Biochemist: The target is a DUF7553 family protein from Haloarculaceae, possibly a single domain: MASRLAIARDAVQTASERTDDPTVHEQCQSIVQALSGLAGEETLDDDVREGDRLEQLEHQLVKLGDQTDGVVQRQLSVARDNIDRFRQERAPDWESDSQ

The starting antibody Fv, numbered sequentially along each chain, is: VH: QVQLQQSGPGLVKPSGTLSLTCAVSGASITGGYEPSWVRQSPGRGLEWIGGIYAGGYAVYSPSLKSRVTMSVDQPKNQFSLHLTSVTAADTAVYYCAREEEGFDYWGQGTLVTVSS VL: DIQLTQSPSSLSVSVGDRVTITCRASQAIKKSLAWYQQKPGKAPKLLLYAASKLQSGVPSRFSGSGSGTDFTLTISSLQPEDFATYYCQHYSRYFFFGGGTKVEIK

Predicted starting complex, target first:
């Protein structure tokens, strides 16, 4: 039922609530805000800009995953999975039936 | 006090579907903890089956992924396990558990025997 | 996949003994390692998490240490109720359990 970007946002929100590292918390909150904006927007001005923003968010999540452990790291992994799948599902050349 | 109470049949025929339910009391199933299923058999020891994450997203053990589904019934504060195409190798004690930095609460366990 | 190797697989000990159980990961993990106690016919009980943090209600004679690949569970003075099987477990995206260590009272 929940969209992939909403699932990713909720996972990063959980990570932000569970971490005791203020830097990780702040970075997670920034990612939550970015995902909320993307999940709430029905129209986008530029598919290339959307792809670039999602790629940057995935990169940030990888770096955070490397800095974290336990529940926090696990939630960030869920977020990455759902962003990656969202991007793959919007890819036109192979959209015919995979996933 | 958080409690996990399991229910479901303890005998399943080969090629059938194993179905178990875990009822949670004393805490909300959506409270940021990951409802999970674990099983234990003499041959394989403790084996994680899967867990449910934020938004109802499930992650399954790669070895069981093709045969397992898990779901949440939020109004009943329950979560369930379905394992299809069972064989004698699936005979085990099945536990539901709640994950937060390890599995801090466990159900009572249900021995499920796969036999004709 | 990460494999967890526990040693010894079993030991016979006396009340009052200091018991040390080891868990070795096949590749480095940070501190996402838990220890469980299981008695026959019962569900496992969480003793320690994050390698060394004591779960609420667990006696202080239980302690844990380690990071990376080598982890230990120590019982400083074994009590009769500590006869059980002990498991280590790594928790990440997937969950991996060690094979267990059976602690038998001599």
């Amino acid at each position: 039922m929940a969209s992939r970007l909403a699932i990713a946002r909720d996972a990063v929100q959980t990570a932000s609530e569970r971490t005791d590292d203020p830097t990780v918390h702040e970075q997670c909150q920034s990612i939550v805000q970015a995902l909320s904006g993307l999940a709430g927007e029905e129209t986008l001005d530029d598919d290339v800009r959307e792809g670039d923003r999602l790629e940057q968010l995935e990169h940030q999540l990888v770096k955070l995953g490397d800095q974290t452990d336990g529940v926090v790291q696990r939630q960030l992994s869920v977020a990455r999975d759902n962003i990656d799948r969202f991007r793959q599902e919007r890819a036109p050349d192979w959209e015919s039936d995979s996933q | 006090q958080v409690q996990l109470q399991q229910s479901g049949p303890g005998l399943v025929k080969p090629s059938g579907t194993l179905s178990l339910t875990c009822a949670v009391s004393g805490a909300s199933i959506t409270g940021g903890y990951e409802p999970s299923w674990v099983r234990q058999s003499p041959g394989r020891g403790l084996e994680w089956i899967g867990g449910i994450y934020a938004g109802g997203y499930a992650v399954y053990s790669p070895s069981l992924k093709s045969r397992v589904t898990m779901s949440v019934d939020q109004p009943k504060n329950q979560f369930s396990l379905h394992l299809t195409s069972v064989t004698a190798a699936d005979t085990a004690v099945y536990y539901c558990a709640r994950e937060e930095e390890g599995f801090d609460y466990w159900g009572q366990g249900t021995l499920v025997t796969v036999s004709s | 996949d990460i494999q967890l190797t526990q040693s010894p697989s079993s030991l016979s000990v006396s009340v009052g003994d200091r018991v040390t159980i080891t868990c070795r990961a096949s590749q480095a993990i940070k501190k996402s390692l838990a220890w469980y106690q299981q008695k026959p016919g019962k569900a496992p009980k969480l003793l320690l998490y994050a390698a060394s943090k004591l779960q609420s209600g667990v006696p202080s004679r239980f302690s844990g240490s380690g990071s990376g690949t080598d982890f230990t569970l120590t019982i400083s003075s074994l009590q009769p109720e500590d006869f059980a099987t002990y498991y280590c477990q790594h928790y990440s995206r997937y969950f991996f359990f060690g094979g267990g260590t059976k602690v038998e009272i001599k």

Where do they meet?

Structural biologist: Mostly on the target's helices, around Asp10, Arg18, Arg74, Val78 and Asp81, and on its loop from Thr68 to Gly70. Every structure and outcome here is computed, with nothing measured.

Biochemist: What happens with heavy-chain Y53L and A54P plus light-chain K31I and S32R?

Structural biologist: They are predicted to destabilize the complex greatly. Heavy-chain Tyr53 loses the hydroxyl suited to bonding target Arg74, and light-chain Ser32 the one at target Asp69. No reliable pose emerges, so blame can't be assigned.

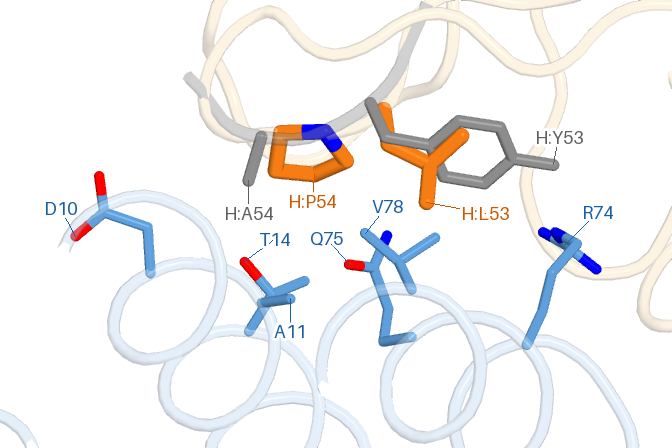
Heavy-chain Y53L and A54P overlaid on the parent pose near target Asp10, Arg74 and Val78, with old side chains gray, new ones orange and target residues blue. Dashes in these pictures mark polar contacts in a single prediction; a bond that most other predictions lack is treated as absent in the text.

Biochemist: And heavy-chain Y57W and E100G with light-chain Y91K and S92L?

Structural biologist: The modelled interaction gets much weaker, with no trustworthy pose. Among other changes, glycine cannot reproduce heavy-chain Glu100's salt bridge to target Arg18.

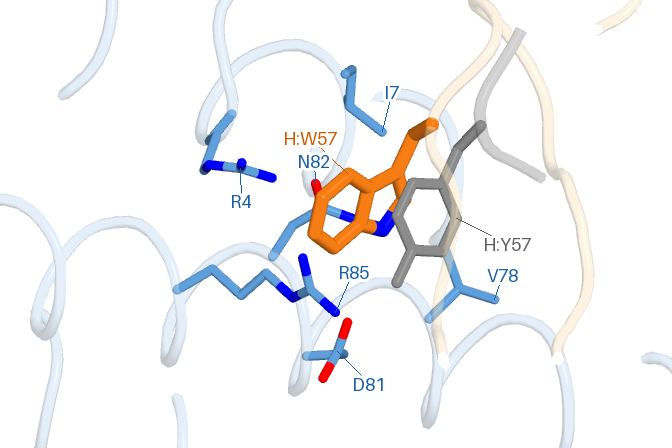
Heavy-chain Y57W near target Ile7, Val78 and Asn82.

Biochemist: What about heavy-chain G32F, G55P, Y57R and V59Q?

Structural biologist: That mutant is predicted to destabilize the complex severely, and its placement is uncertain. Heavy-chain Gly32 bonds target Arg18 through its backbone, and replacing glycines may distort the loops.

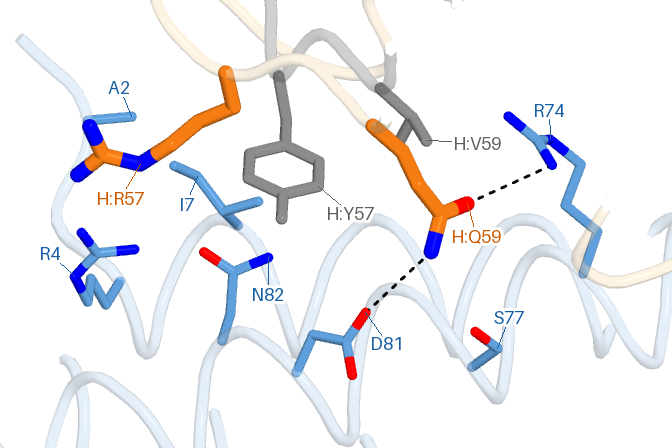
Heavy-chain Y57R and V59Q near target Ile7, Arg74 and Asp81.

Biochemist: Light-chain S32I alone?

Structural biologist: The modelled interaction weakens sharply. The serine hydrogen-bonds to target Asp69 and the Gly70 backbone. There is no dependable new pose, but I infer that this spot needs a small polar side chain.

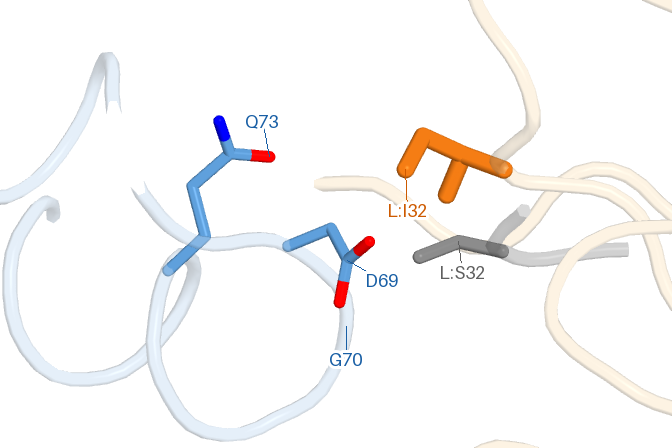
Light-chain S32I beside target Asp69 and Gly70.

Biochemist: How does heavy-chain Y57N fare?

Structural biologist: It is predicted to destabilize the complex. The tyrosine lies against target Ile7, Val78 and Asn82. Asparagine probably covers that partly hydrophobic patch poorly, though its pose is unresolved.

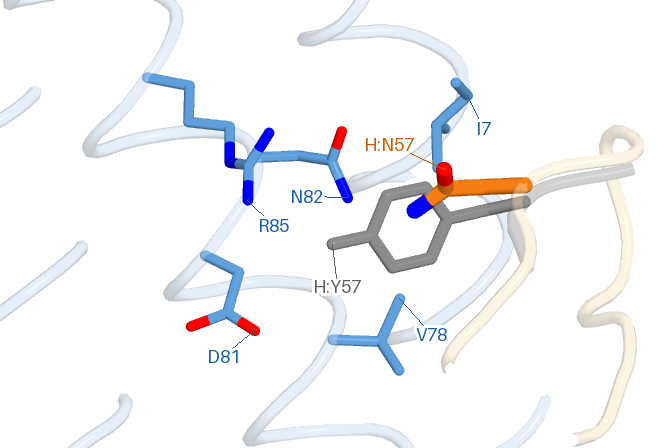
Heavy-chain Y57N overlaid on the parent pose near target Ile7, Val78 and Asn82.

Biochemist: Take heavy-chain E34Q with light-chain S92L, R93F and F95Y.

Structural biologist: The modelled interaction becomes far weaker, leaving no credible pose. Neutral side chains replace heavy-chain Glu34 and light-chain Arg93, which form salt bridges with target Arg74 and Asp81 respectively, but neither edit is isolated.

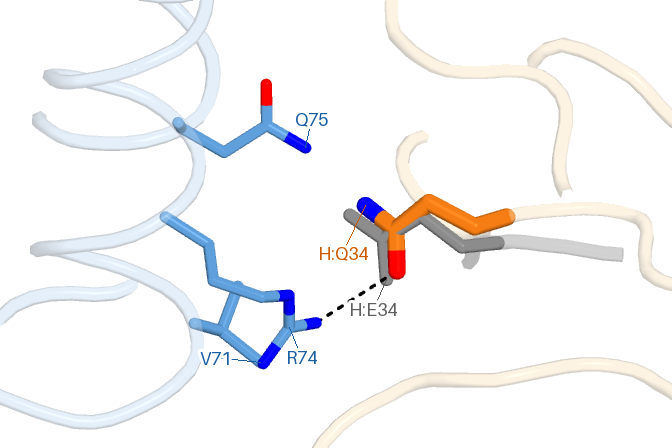
Heavy-chain E34Q near target Arg74 and Gln75.

Biochemist: And heavy-chain G32Q and A54Y with light-chain K31Y and S32Y?

Structural biologist: These are predicted to destabilize the complex heavily. No clear pose results, but the added bulk might crowd target Asp69, where light-chain Lys31 and Ser32 make close backbone hydrogen bonds.

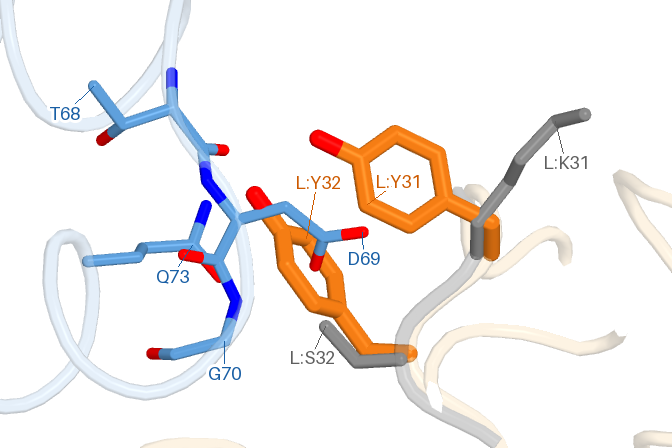
Light-chain S32Y and K31Y overlaid on the parent pose near target Asp69 and Gly70.

Biochemist: What does heavy-chain A54Y do by itself?

Structural biologist: The modelled interaction gets weaker. Alanine rests against target Asp10, perhaps leaving no room for a ring, although the mutant can't be placed reliably.

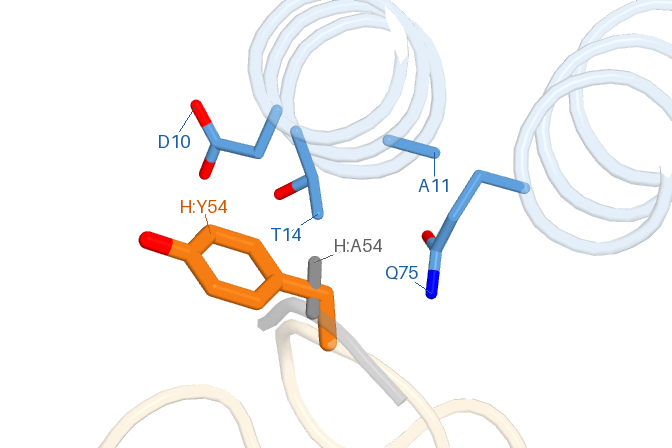
Heavy-chain A54Y near target Asp10, Ala11 and Thr14.

Biochemist: Consider heavy-chain G31A and Y53D with light-chain K30R and F95W.

Structural biologist: They are predicted to destabilize the complex substantially, with no settled pose. Aspartate lacks the ring that heavy-chain Tyr53 lays on target Arg74 and Val78, though any of the edits could contribute.

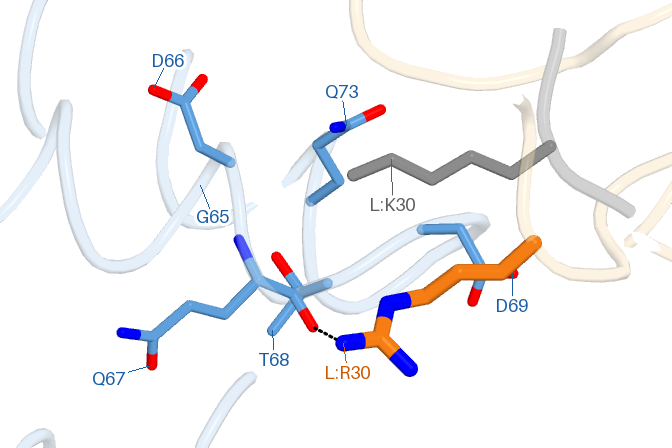
Light-chain K30R near target Asp66, Thr68 and Asp69.

Biochemist: And light-chain F95L?

Structural biologist: The modelled interaction gets stronger, and this mutant becomes the parent sequence. Leucine sits against target Arg74 just as phenylalanine does, so the contacts don't explain the gain.

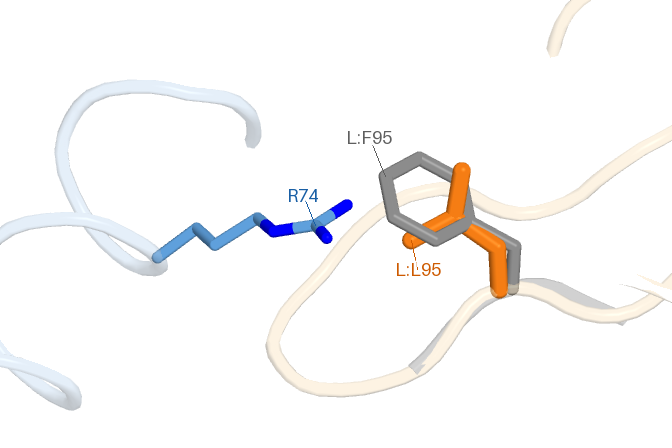
Light-chain F95L beside target Arg74.

Biochemist: What about light-chain R93Y?

Structural biologist: It is predicted to stabilize the complex and joins the parent sequence. Arginine's salt bridge to target Asp81 gives way to a hydrogen bond, and the ring lies on target Ser77 and Val78. Heavy-chain Tyr57 also gains a bond to Asp81, while light-chain Leu95 eases off target Arg74. Combining surface coverage with a polar contact seems worth more here than charge.

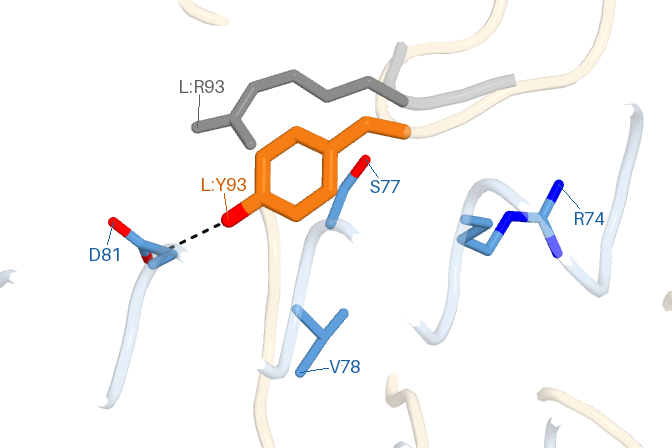
Light-chain R93Y near target Ser77, Val78 and Asp81.

Biochemist: Light-chain K30Y?

Structural biologist: The modelled interaction weakens. Lysine hydrogen-bonds to the backbone of target Asp66 and Thr68 and leans on Asp69, whereas tyrosine only grazes Asp69. A flexible, positive side chain probably suits this acidic stretch better.

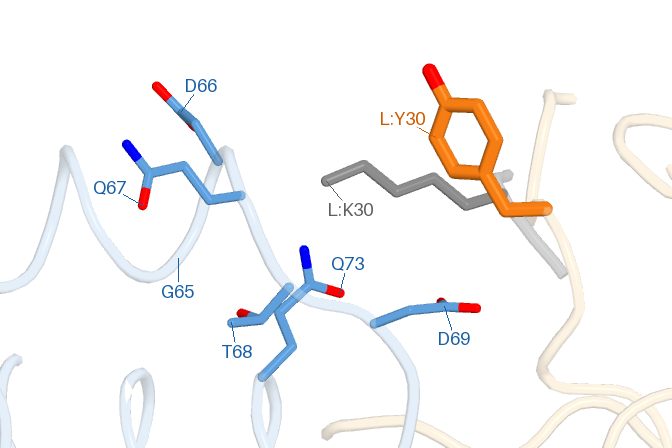
Light-chain K30Y near target Asp66, Thr68 and Asp69.

Biochemist: And heavy-chain G55M and Y57I with light-chain Y91D and Y93W?

Structural biologist: This mutant is predicted to destabilize the complex markedly, and no convincing pose appears. It replaces the tyrosines bonding target Asp81, as well as light-chain Tyr91, which covers target Gly70 and Val71.

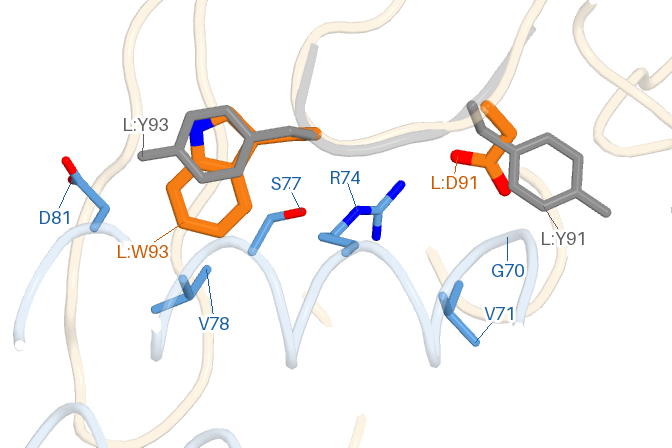
Light-chain Y93W and Y91D overlaid on the parent pose near target Gly70, Val78 and Asp81.

Biochemist: How about heavy-chain Y53R and A54S with light-chain K30Y and S32E?

Structural biologist: The modelled interaction is much weaker. With the pose uncertain, I can only suspect repulsion: heavy-chain Arg53 would face target Arg74, and light-chain Glu32 target Asp69. Light-chain K30Y is also unfavorable alone.

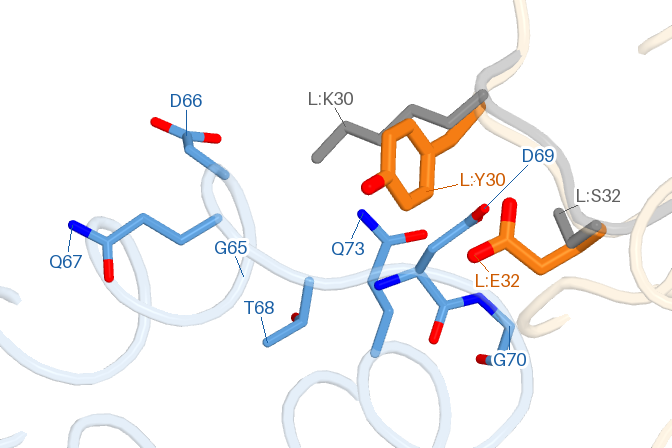
Light-chain K30Y and S32E overlaid on the parent pose near target Asp66, Asp69 and Gly70.

Biochemist: What does light-chain S92R do?

Structural biologist: It is predicted to destabilize the complex. Serine's backbone bond to target Arg74 goes, and arginine instead bonds the target's Thr68 backbone and pairs with Asp69. Meanwhile heavy-chain Glu34 loses its Arg74 salt bridge and light-chain Lys30 its Thr68 bond. The rearrangement apparently costs more than it brings.

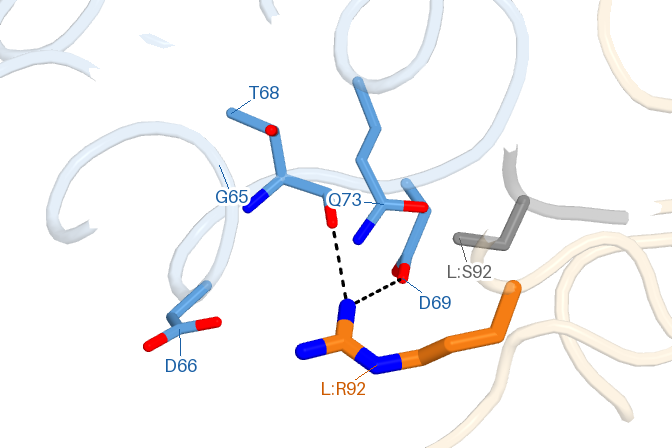
Light-chain S92R near target Thr68 and Asp69, with the parent overlaid on the new pose.

Biochemist: And heavy-chain E34G and F103L with light-chain S92E and Y93L?

Structural biologist: The modelled interaction gets weaker. Light-chain Glu92 gains a salt bridge to target Arg80, but heavy-chain Gly34 gives up target Arg74 and Gln75. Light-chain Leu93 touches target Val78 and Asp81 without tyrosine's bond to the aspartate. Heavy-chain position 103 has no lasting target contact either way.

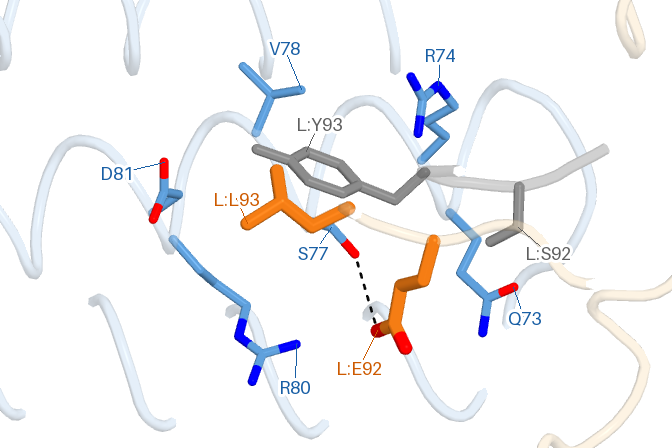
Light-chain Y93L and S92E near target Val78, Arg80 and Asp81.

Biochemist: What about heavy-chain G55R, E99N and E100D with light-chain L95Q?

Structural biologist: Together they are predicted to stabilize the complex, and all enter the parent sequence. Where glycine hardly reaches, heavy-chain Arg55 lies along target Ala6 and Ile7 and forms a salt bridge with Asp10. Heavy-chain Asp100 pairs with target Arg18, which the glutamate by now only brushes, and its backbone bonds target Arg74. Heavy-chain Asn99 gives up a salt bridge to Arg74, while light-chain Gln95 remains marginal. No single edit can take the credit.

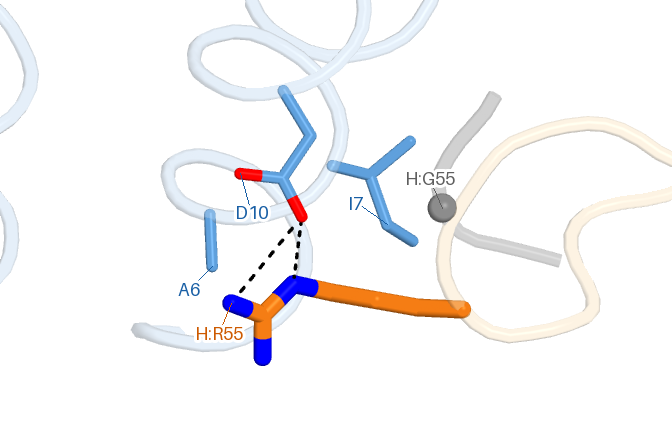
Heavy-chain G55R beside target Ala6, Ile7 and Asp10.

Biochemist: And heavy-chain E34G, R55G and E101D with light-chain Y93F?

Structural biologist: The modelled interaction weakens. The heavy-chain glycines forfeit salt bridges to target Arg74 and Asp10, while Asp101 keeps the contacts with target Val71. Light-chain Phe93 still covers target Ser77 and Val78 but cannot bond Asp81. The lost polar contacts plausibly add up.

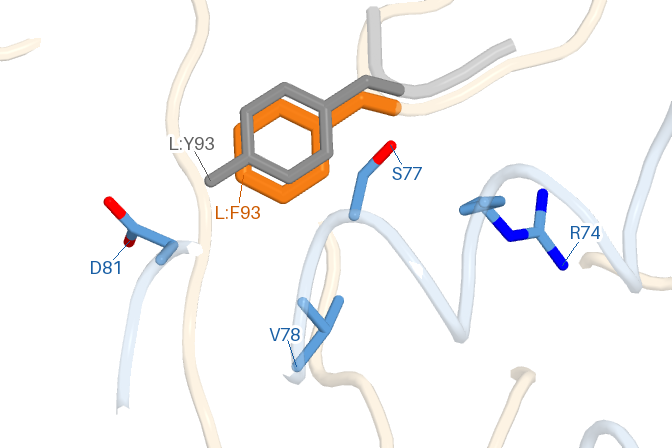
Light-chain Y93F near target Ser77, Val78 and Asp81.

Biochemist: Which design is best overall?

Structural biologist: The one with heavy-chain G55R, E99N and E100D and light-chain R93Y and F95Q, the last reached through leucine. It has a confident pose and is predicted to bind far better than the start: VH: QVQLQQSGPGLVKPSGTLSLTCAVSGASITGGYEPSWVRQSPGRGLEWIGGIYARGYAVYSPSLKSRVTMSVDQPKNQFSLHLTSVTAADTAVYYCARNDEGFDYWGQGTLVTVSS VL: DIQLTQSPSSLSVSVGDRVTITCRASQAIKKSLAWYQQKPGKAPKLLLYAASKLQSGVPSRFSGSGSGTDFTLTISSLQPEDFATYYCQHYSYYQFFGGGTKVEIK

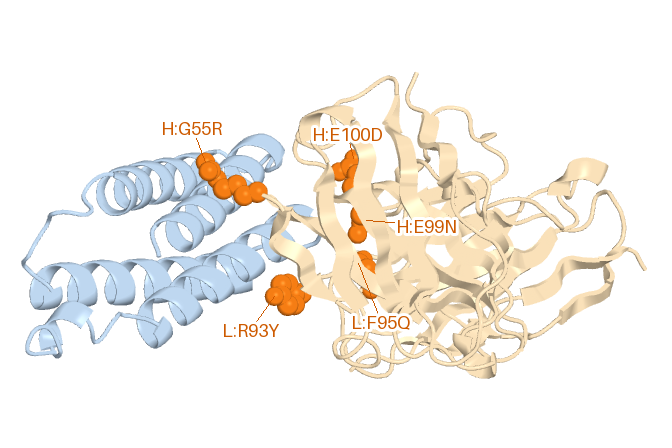
The whole final complex, with the target pale blue, the binder pale orange and side chains that differ from the start as orange spheres.

Biochemist: So what does this target want?

Structural biologist: The predictions favor tyrosines around target Val78, at heavy-chain 53 and 57 and light-chain 93, with the latter two also bonding target Asp81. They favor a small polar light-chain Ser32 and a positive light-chain Lys30 at the target's Asp69 loop. Complementary charges look useful too, though the evidence comes from combined edits: heavy-chain Glu34 for target Arg74, heavy-chain Asp100 for target Arg18, and heavy-chain Arg55 for target Asp10.

They disfavor bulk at light-chain 32 or heavy-chain 54, losing the ring at heavy-chain 57, and new salt bridges that displace established contacts, as with light-chain Arg92.